# Reading an antibody interface with SurA

The target was the PpiC domain of the chaperone SurA from Cupriavidus metallidurans.

Target sequence: PTEFNVAQILVRVPEDASDAQKAQLKTKAEGLLKQVQGGADFAELAKANSEAPEASQGGSLGFREIGRLPAVFANAVVDLQPGAVVPEVLESANGFHVVKLVS

Starting antibody Fv, with VH and VL each numbered sequentially: VH: QVQLQQSGAELVRPGTSVKVSCKASGYTFTNYYIEWIKQRPGQGLEWIGVINPGSGTANYNEKFRVKATLTADKSSSTAYMQLSSLTSDDSAVYFCAREDTDYWGQGTLVTVSA VL: DIVMTQAAPSVPVTPGESVSISCRSSKSIDYLFFGGDLFWFLQRPGQSPQVLIYRASTLRSGVPDRFSGSGSGTAFTLRISRVEAEDVGVYYCMQDDGFVLTFGSGTRLEIK

Every structure and binding outcome here is a prediction, with no experimental measurement behind it.

## The heavy-chain loops

After VH Tyr33 to Arg and VL Leu101 to Ser, the binder was predicted to bind far more loosely than the starting design, our first reference. The tyrosine had hydrogen-bonded to the backbone of target Ile66 and rested against Gly67 and Ala71, while the leucine touched target Arg68. The mutant could not be placed reliably, and either mutation could have been responsible.

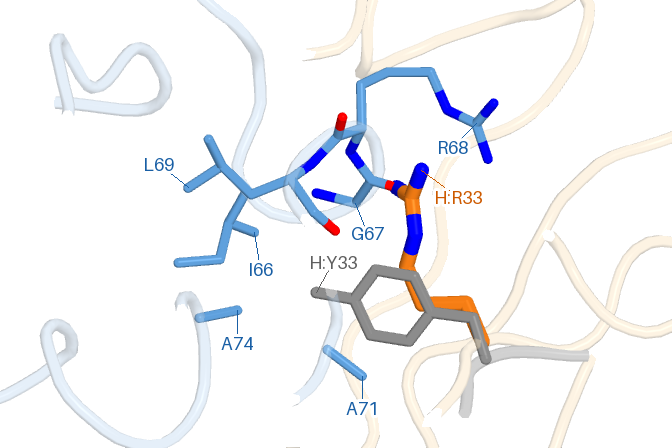
VH Tyr33 to Arg, overlaid on the reference pose near Ile66, Gly67 and Ala71, with the old side chain gray, the new orange and these target residues blue. Dashes in these pictures mark polar contacts in a single prediction; some don't hold up in repeat predictions, and the text doesn't count them.

Checked in silico, VH Glu99 to Ser looked like a large downgrade. The glutamate had lain against target Pro70 and Ala71, hydrogen-bonding to the latter's backbone. No convincing complex emerged with serine, which may be too short to reach.

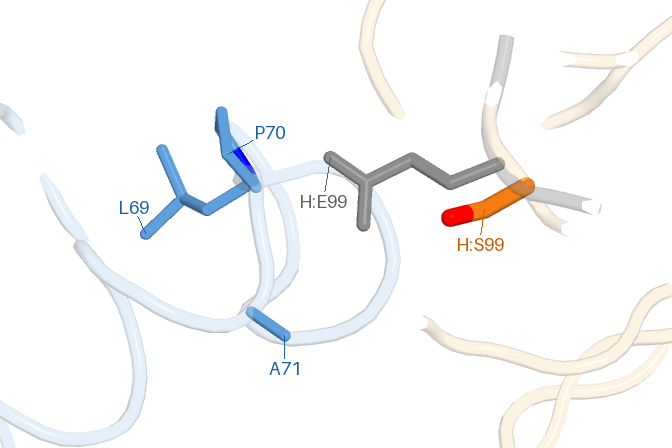
VH Glu99 to Ser beside target Leu69, Pro70 and Ala71.

The mutant combining VH Tyr33 to Met, VH Glu35 to Lys, VH Glu99 to Phe and VL Phe99 to His was expected to bind much less strongly. Its pose was uncertain. Among several possible causes, VH Glu35 had formed a salt bridge with target Arg68, which lysine would tend to repel.

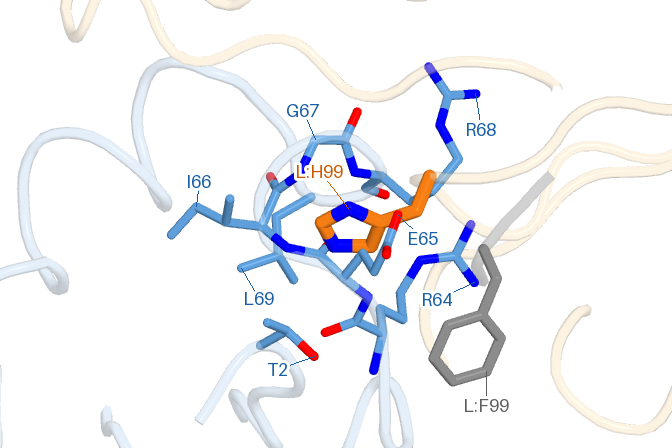
VL Phe99 to His, overlaid on the reference pose near target Arg64, Glu65 and Arg68.

## The two CDR2 loops

VL Ser61 to Ile bound the target worse in the prediction. Serine had no steady partner, whereas isoleucine touched target Glu15. That added contact did not explain the loss.

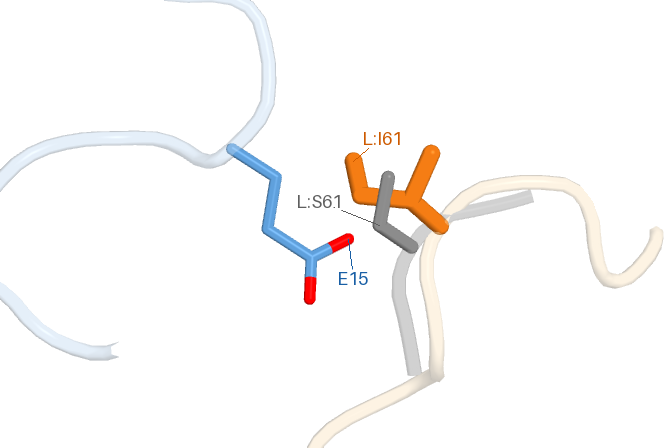
VL Ser61 to Ile near target Glu15, with the old binder overlaid on the new pose.

VH Asn52 to Trp showed far poorer computed binding. Asparagine had hydrogen-bonded to target Asn75. The mutant had no dependable pose, perhaps because a bulky indole could not stand in for a small amide.

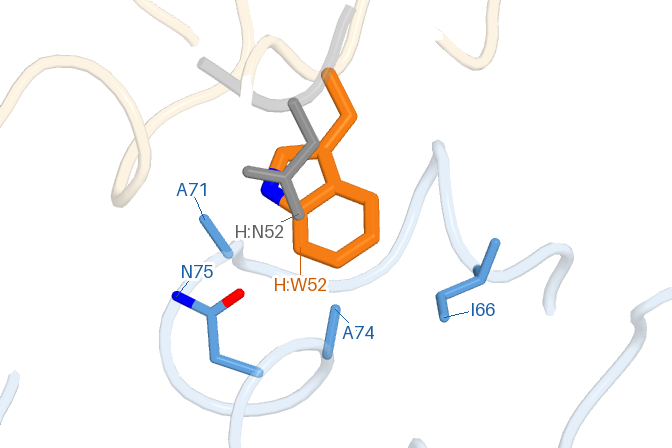
VH Asn52 to Trp beside target Ala71, Ala74 and Asn75.

After VH Asn52 to Asp, predicted binding was also far looser, again without a reliable pose. Aspartate is about the size of asparagine, but it is charged and its side chain cannot donate a hydrogen bond. Together, the two mutants suggested that the amide itself mattered opposite target Asn75.

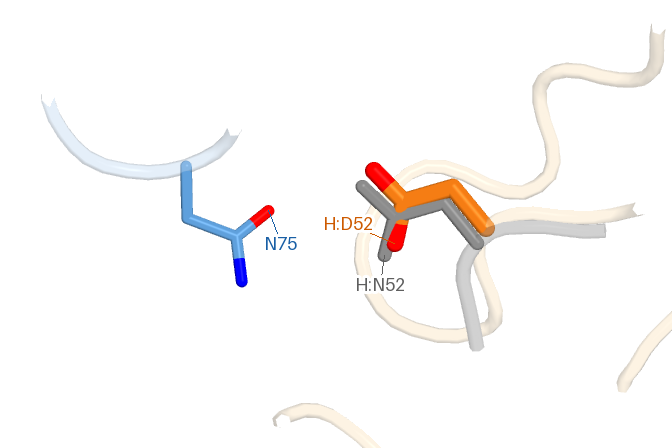
VH Asn52 to Asp, overlaid on the reference pose beside target Asn75.

## Around target Arg64 and Arg68

In silico, VH Tyr33 to Ile, VH Asn59 to Ile, VL Arg55 to Tyr and VL Gly98 to Asp together looked like a major downgrade. They removed the tyrosine's hydrogen-bonding hydroxyl and replaced a glycine whose backbone had paired with that of target Glu65. With no trustworthy pose, the four effects could not be separated.

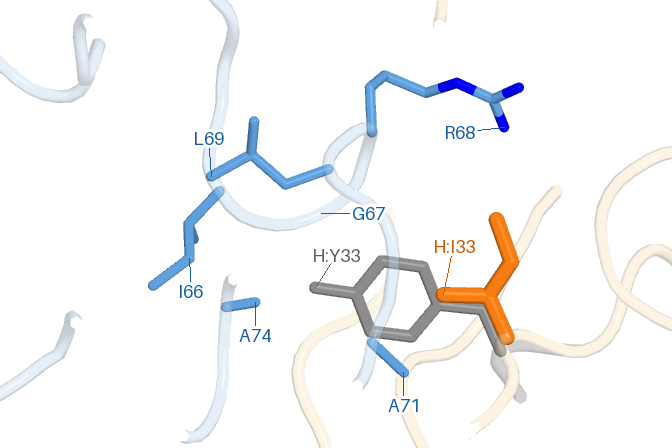
VH Tyr33 to Ile near target Ile66, Gly67 and Ala71.

The VL Val100 to Glu mutant was predicted to bind less strongly. Both side chains only grazed target Arg68, so placing an acid nearby produced no salt bridge. The contacts left the decline unexplained.

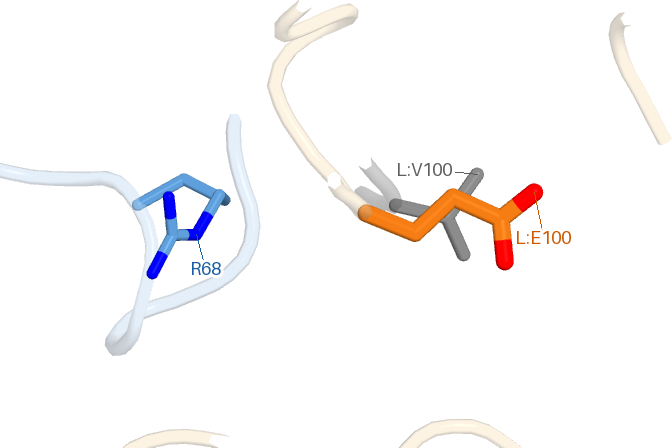
VL Val100 to Glu near target Arg68.

VH Glu35 to Trp with VL Phe34 to Met bound far worse, as modelled. The pair removed the acid that bridged to target Arg68 and a ring that brushed target Leu61 and Arg64. No clear pose remained to show which mattered more.

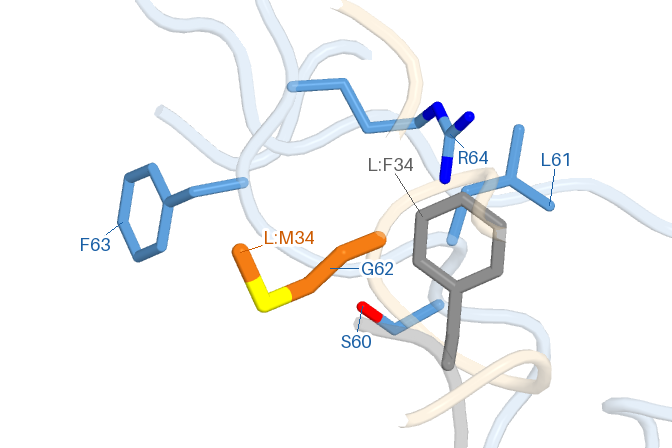
VL Phe34 to Met, overlaid on the reference pose near target Leu61 and Arg64.

## Beside target Pro53 and Asn75

VL Arg55 to Lys showed much poorer predicted binding. Lysine kept both the positive charge and the contact with target Pro53, so neither accounted for so large a drop.

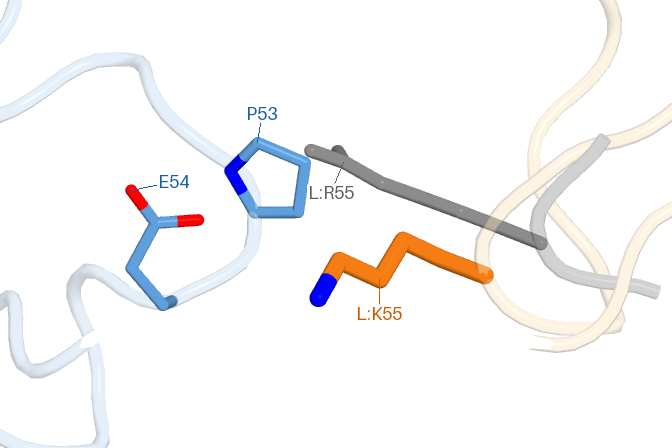
VL Arg55 to Lys beside target Pro53 and Glu54.

After VH Gly54 to Tyr, the binder was predicted to bind tighter, and this mutant replaced the starting design as the reference. Glycine had made no lasting contact, while tyrosine settled against target Asn75. The ring probably added useful contact surface around a residue that VH Asn52 already recognized.

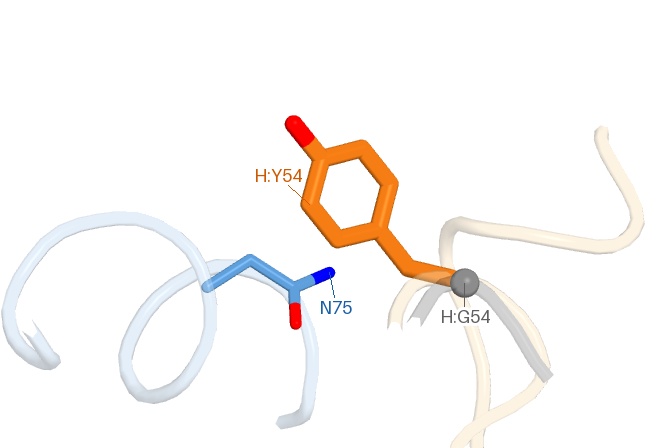
VH Gly54 to Tyr beside target Asn75.

## CDR-L3 and the target arginines

Checked computationally, VH Asn59 to Gln with VL Gly98 to Asp looked like an upgrade, and both were carried forward. VH position 59 traded a hydrogen bond to target Glu65 for one to the Gly67 backbone. VL position 98 exchanged its backbone bond to target Glu65 for a salt bridge with Arg64 and contact with Arg68, plausibly a good match for this basic patch.

The pose also shifted. VH Tyr33 moved its hydrogen bond from the backbone of target Ile66 to that of Leu69, leaving Gly67 to lie against Leu69 and Pro70. VH Glu35 lost its bridge to target Arg68. Neither mutation could be credited alone.

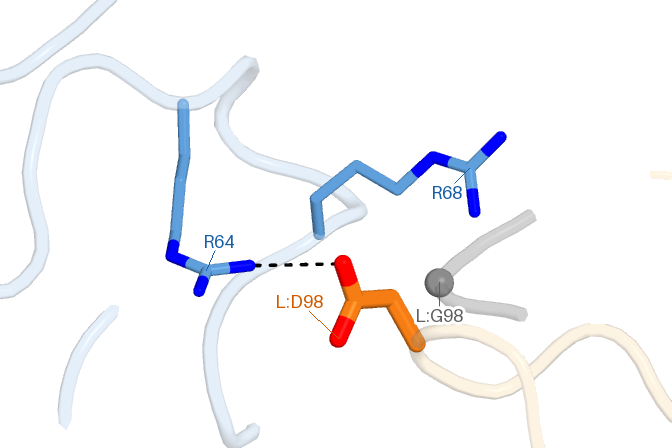
VL Gly98 to Asp near target Arg64 and Arg68, with the old binder overlaid on the new pose.

The mutant with VH Thr30 to Leu and VL Asp98 to Glu was expected to bind about as strongly as the reference, and was not kept. VH position 30 bonded to target Asn75 through its own backbone, which leucine preserved. Glutamate retained aspartate's contacts with target Arg64 and Arg68, suggesting that either acid could serve.

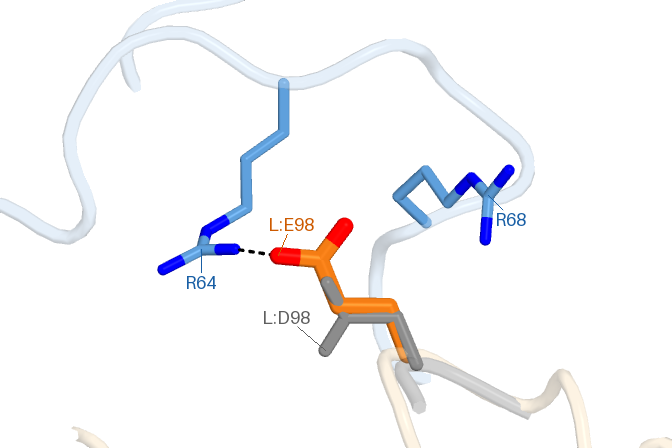
VL Asp98 to Glu beside target Arg64 and Arg68.

## Around target Glu15

The combination of VH Asp102 to Arg, VL Leu32 to Glu, VL Gly36 to Asn and VL Ser61 to Ile bound better in the prediction and became the reference. VH Asp102 had only skimmed target Ala93, but arginine formed a salt bridge with target Glu15 and a hydrogen bond to Asn94. VL position 32 went from brushing target Pro53 to a salt bridge with Arg64, while VL position 36 still had no steady partner.

VL Ser61 by then touched target Glu15 and bonded to it through its own backbone; isoleucine kept both contacts and also reached target Asp16. Elsewhere, VL Phe33 gained contact with target Leu10 and Asn94, and VH Asp100 with target Ala93. The new charge pairs were a plausible source of the gain, but neither was tested alone.

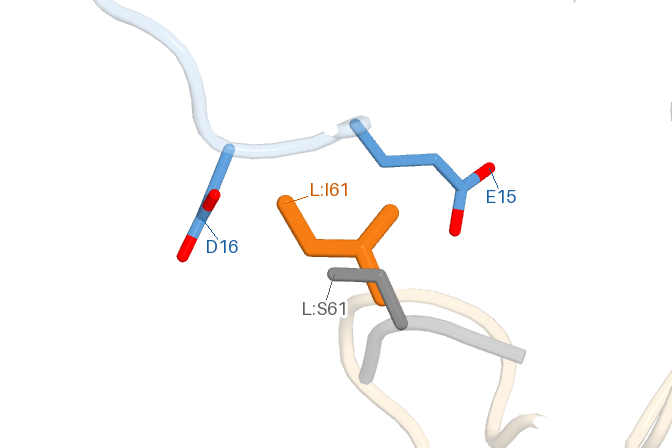
VL Ser61 to Ile beside target Glu15 and Asp16.

VH Tyr33 to Ile with VL Tyr54 to Arg showed far poorer modelled binding, and no credible pose. Both tyrosines had combined packing with a hydrogen bond, the VH one to the backbone of target Leu69 and the VL one, a framework residue, to target Glu15. Losing either could have been costly.

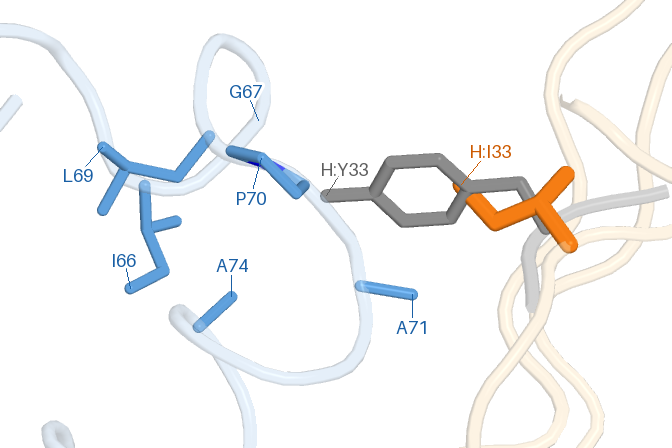
VH Tyr33 to Ile near target Leu69, Pro70 and Ala71.

## CDR-L1 and the heavy chain

After VH Tyr33 to Val, VH Glu99 to Trp, VL Phe33 to Tyr and VL Arg55 to Gln, the binder was predicted to hold far more loosely and could not be positioned with confidence. The VH mutations removed side chains that bonded to the target backbone at Leu69 and Ala71. Any benefit from easing repulsion between VL Arg55 and target Arg12 was apparently outweighed.

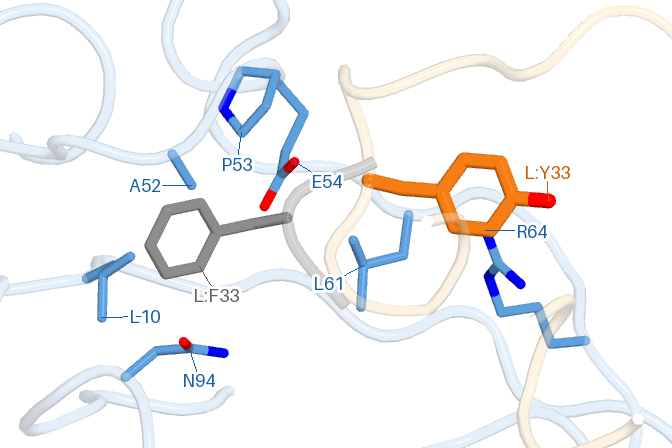
VL Phe33 to Tyr, overlaid on the reference pose near target Leu10, Pro53 and Asn94.

Tested in silico, VH Asn52 to Tyr, VH Arg102 to Lys, VL Phe33 to Leu and VL Asp98 to Gly looked like a steep downgrade. They altered the partners of target Asn75, Glu15 and Leu10, and removed an acid that by then bridged both target Arg64 and Arg68. The pose was unresolved, and no single cause could be assigned.

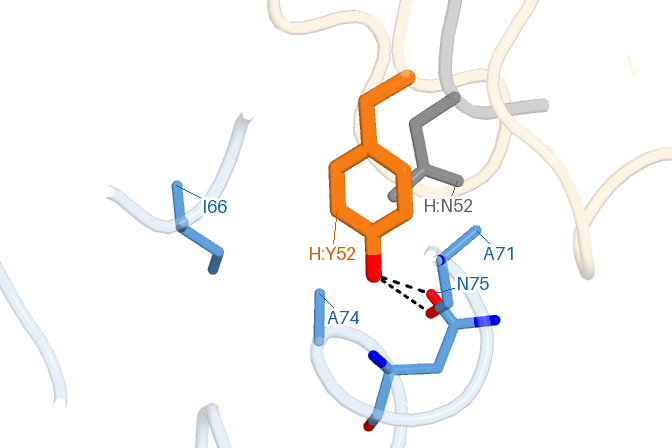
VH Asn52 to Tyr near target Ala71, Ala74 and Asn75.

## The whole interface

The best design overall: VH: QVQLQQSGAELVRPGTSVKVSCKASGYTFTNYYIEWIKQRPGQGLEWIGVINPYSGTAQYNEKFRVKATLTADKSSSTAYMQLSSLTSDDSAVYFCAREDTRYWGQGTLVTVSA VL: DIVMTQAAPSVPVTPGESVSISCRSSKSIDYEFFGNDLFWFLQRPGQSPQVLIYRASTLRIGVPDRFSGSGSGTAFTLRISRVEAEDVGVYYCMQDDDFVLTFGSGTRLEIK

It carried Gly54 to Tyr, Asn59 to Gln and Asp102 to Arg in VH, and Leu32 to Glu, Gly36 to Asn, Ser61 to Ile and Gly98 to Asp in VL. It was predicted to bind far better than the start, with a confidently modelled interface.

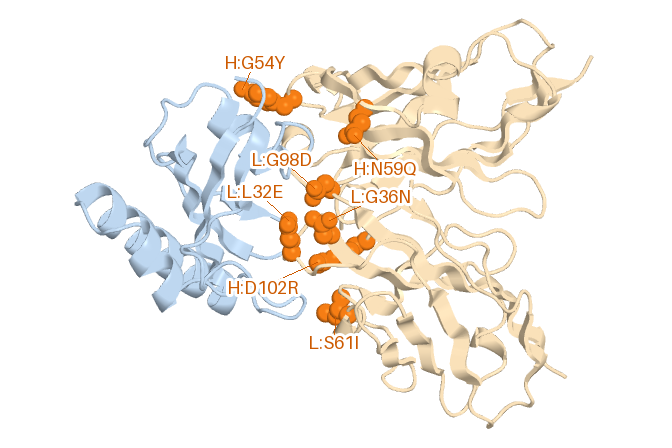
The final complex, with the target pale blue, the binder pale orange and side chains that differ from the start as orange spheres.

Along target Leu69 to Asn75, the predictions favored side chains that could hydrogen-bond or pack: the amide of VH Asn52, the long acid of VH Glu99 and the ring of VH Tyr54. VH Tyr33 probably belonged with them, since every mutant lacking it fared far worse, though it was never changed alone.

Around that core, they favored complementary charges, with acids at VL 32, 97 and 98 facing target Arg64 and Arg68, and arginines at VH 102 and VL 60 facing target Glu15. VL Phe33, Phe34 and Phe99 covered the target's leucines and prolines.

The predictions argued against bulk or negative charge at VH 52, serine at VH 99 and glutamate at VL 100. They also warned against assuming that similar side chains are interchangeable, as VL Arg55 to Lys alone sharply weakened computed binding.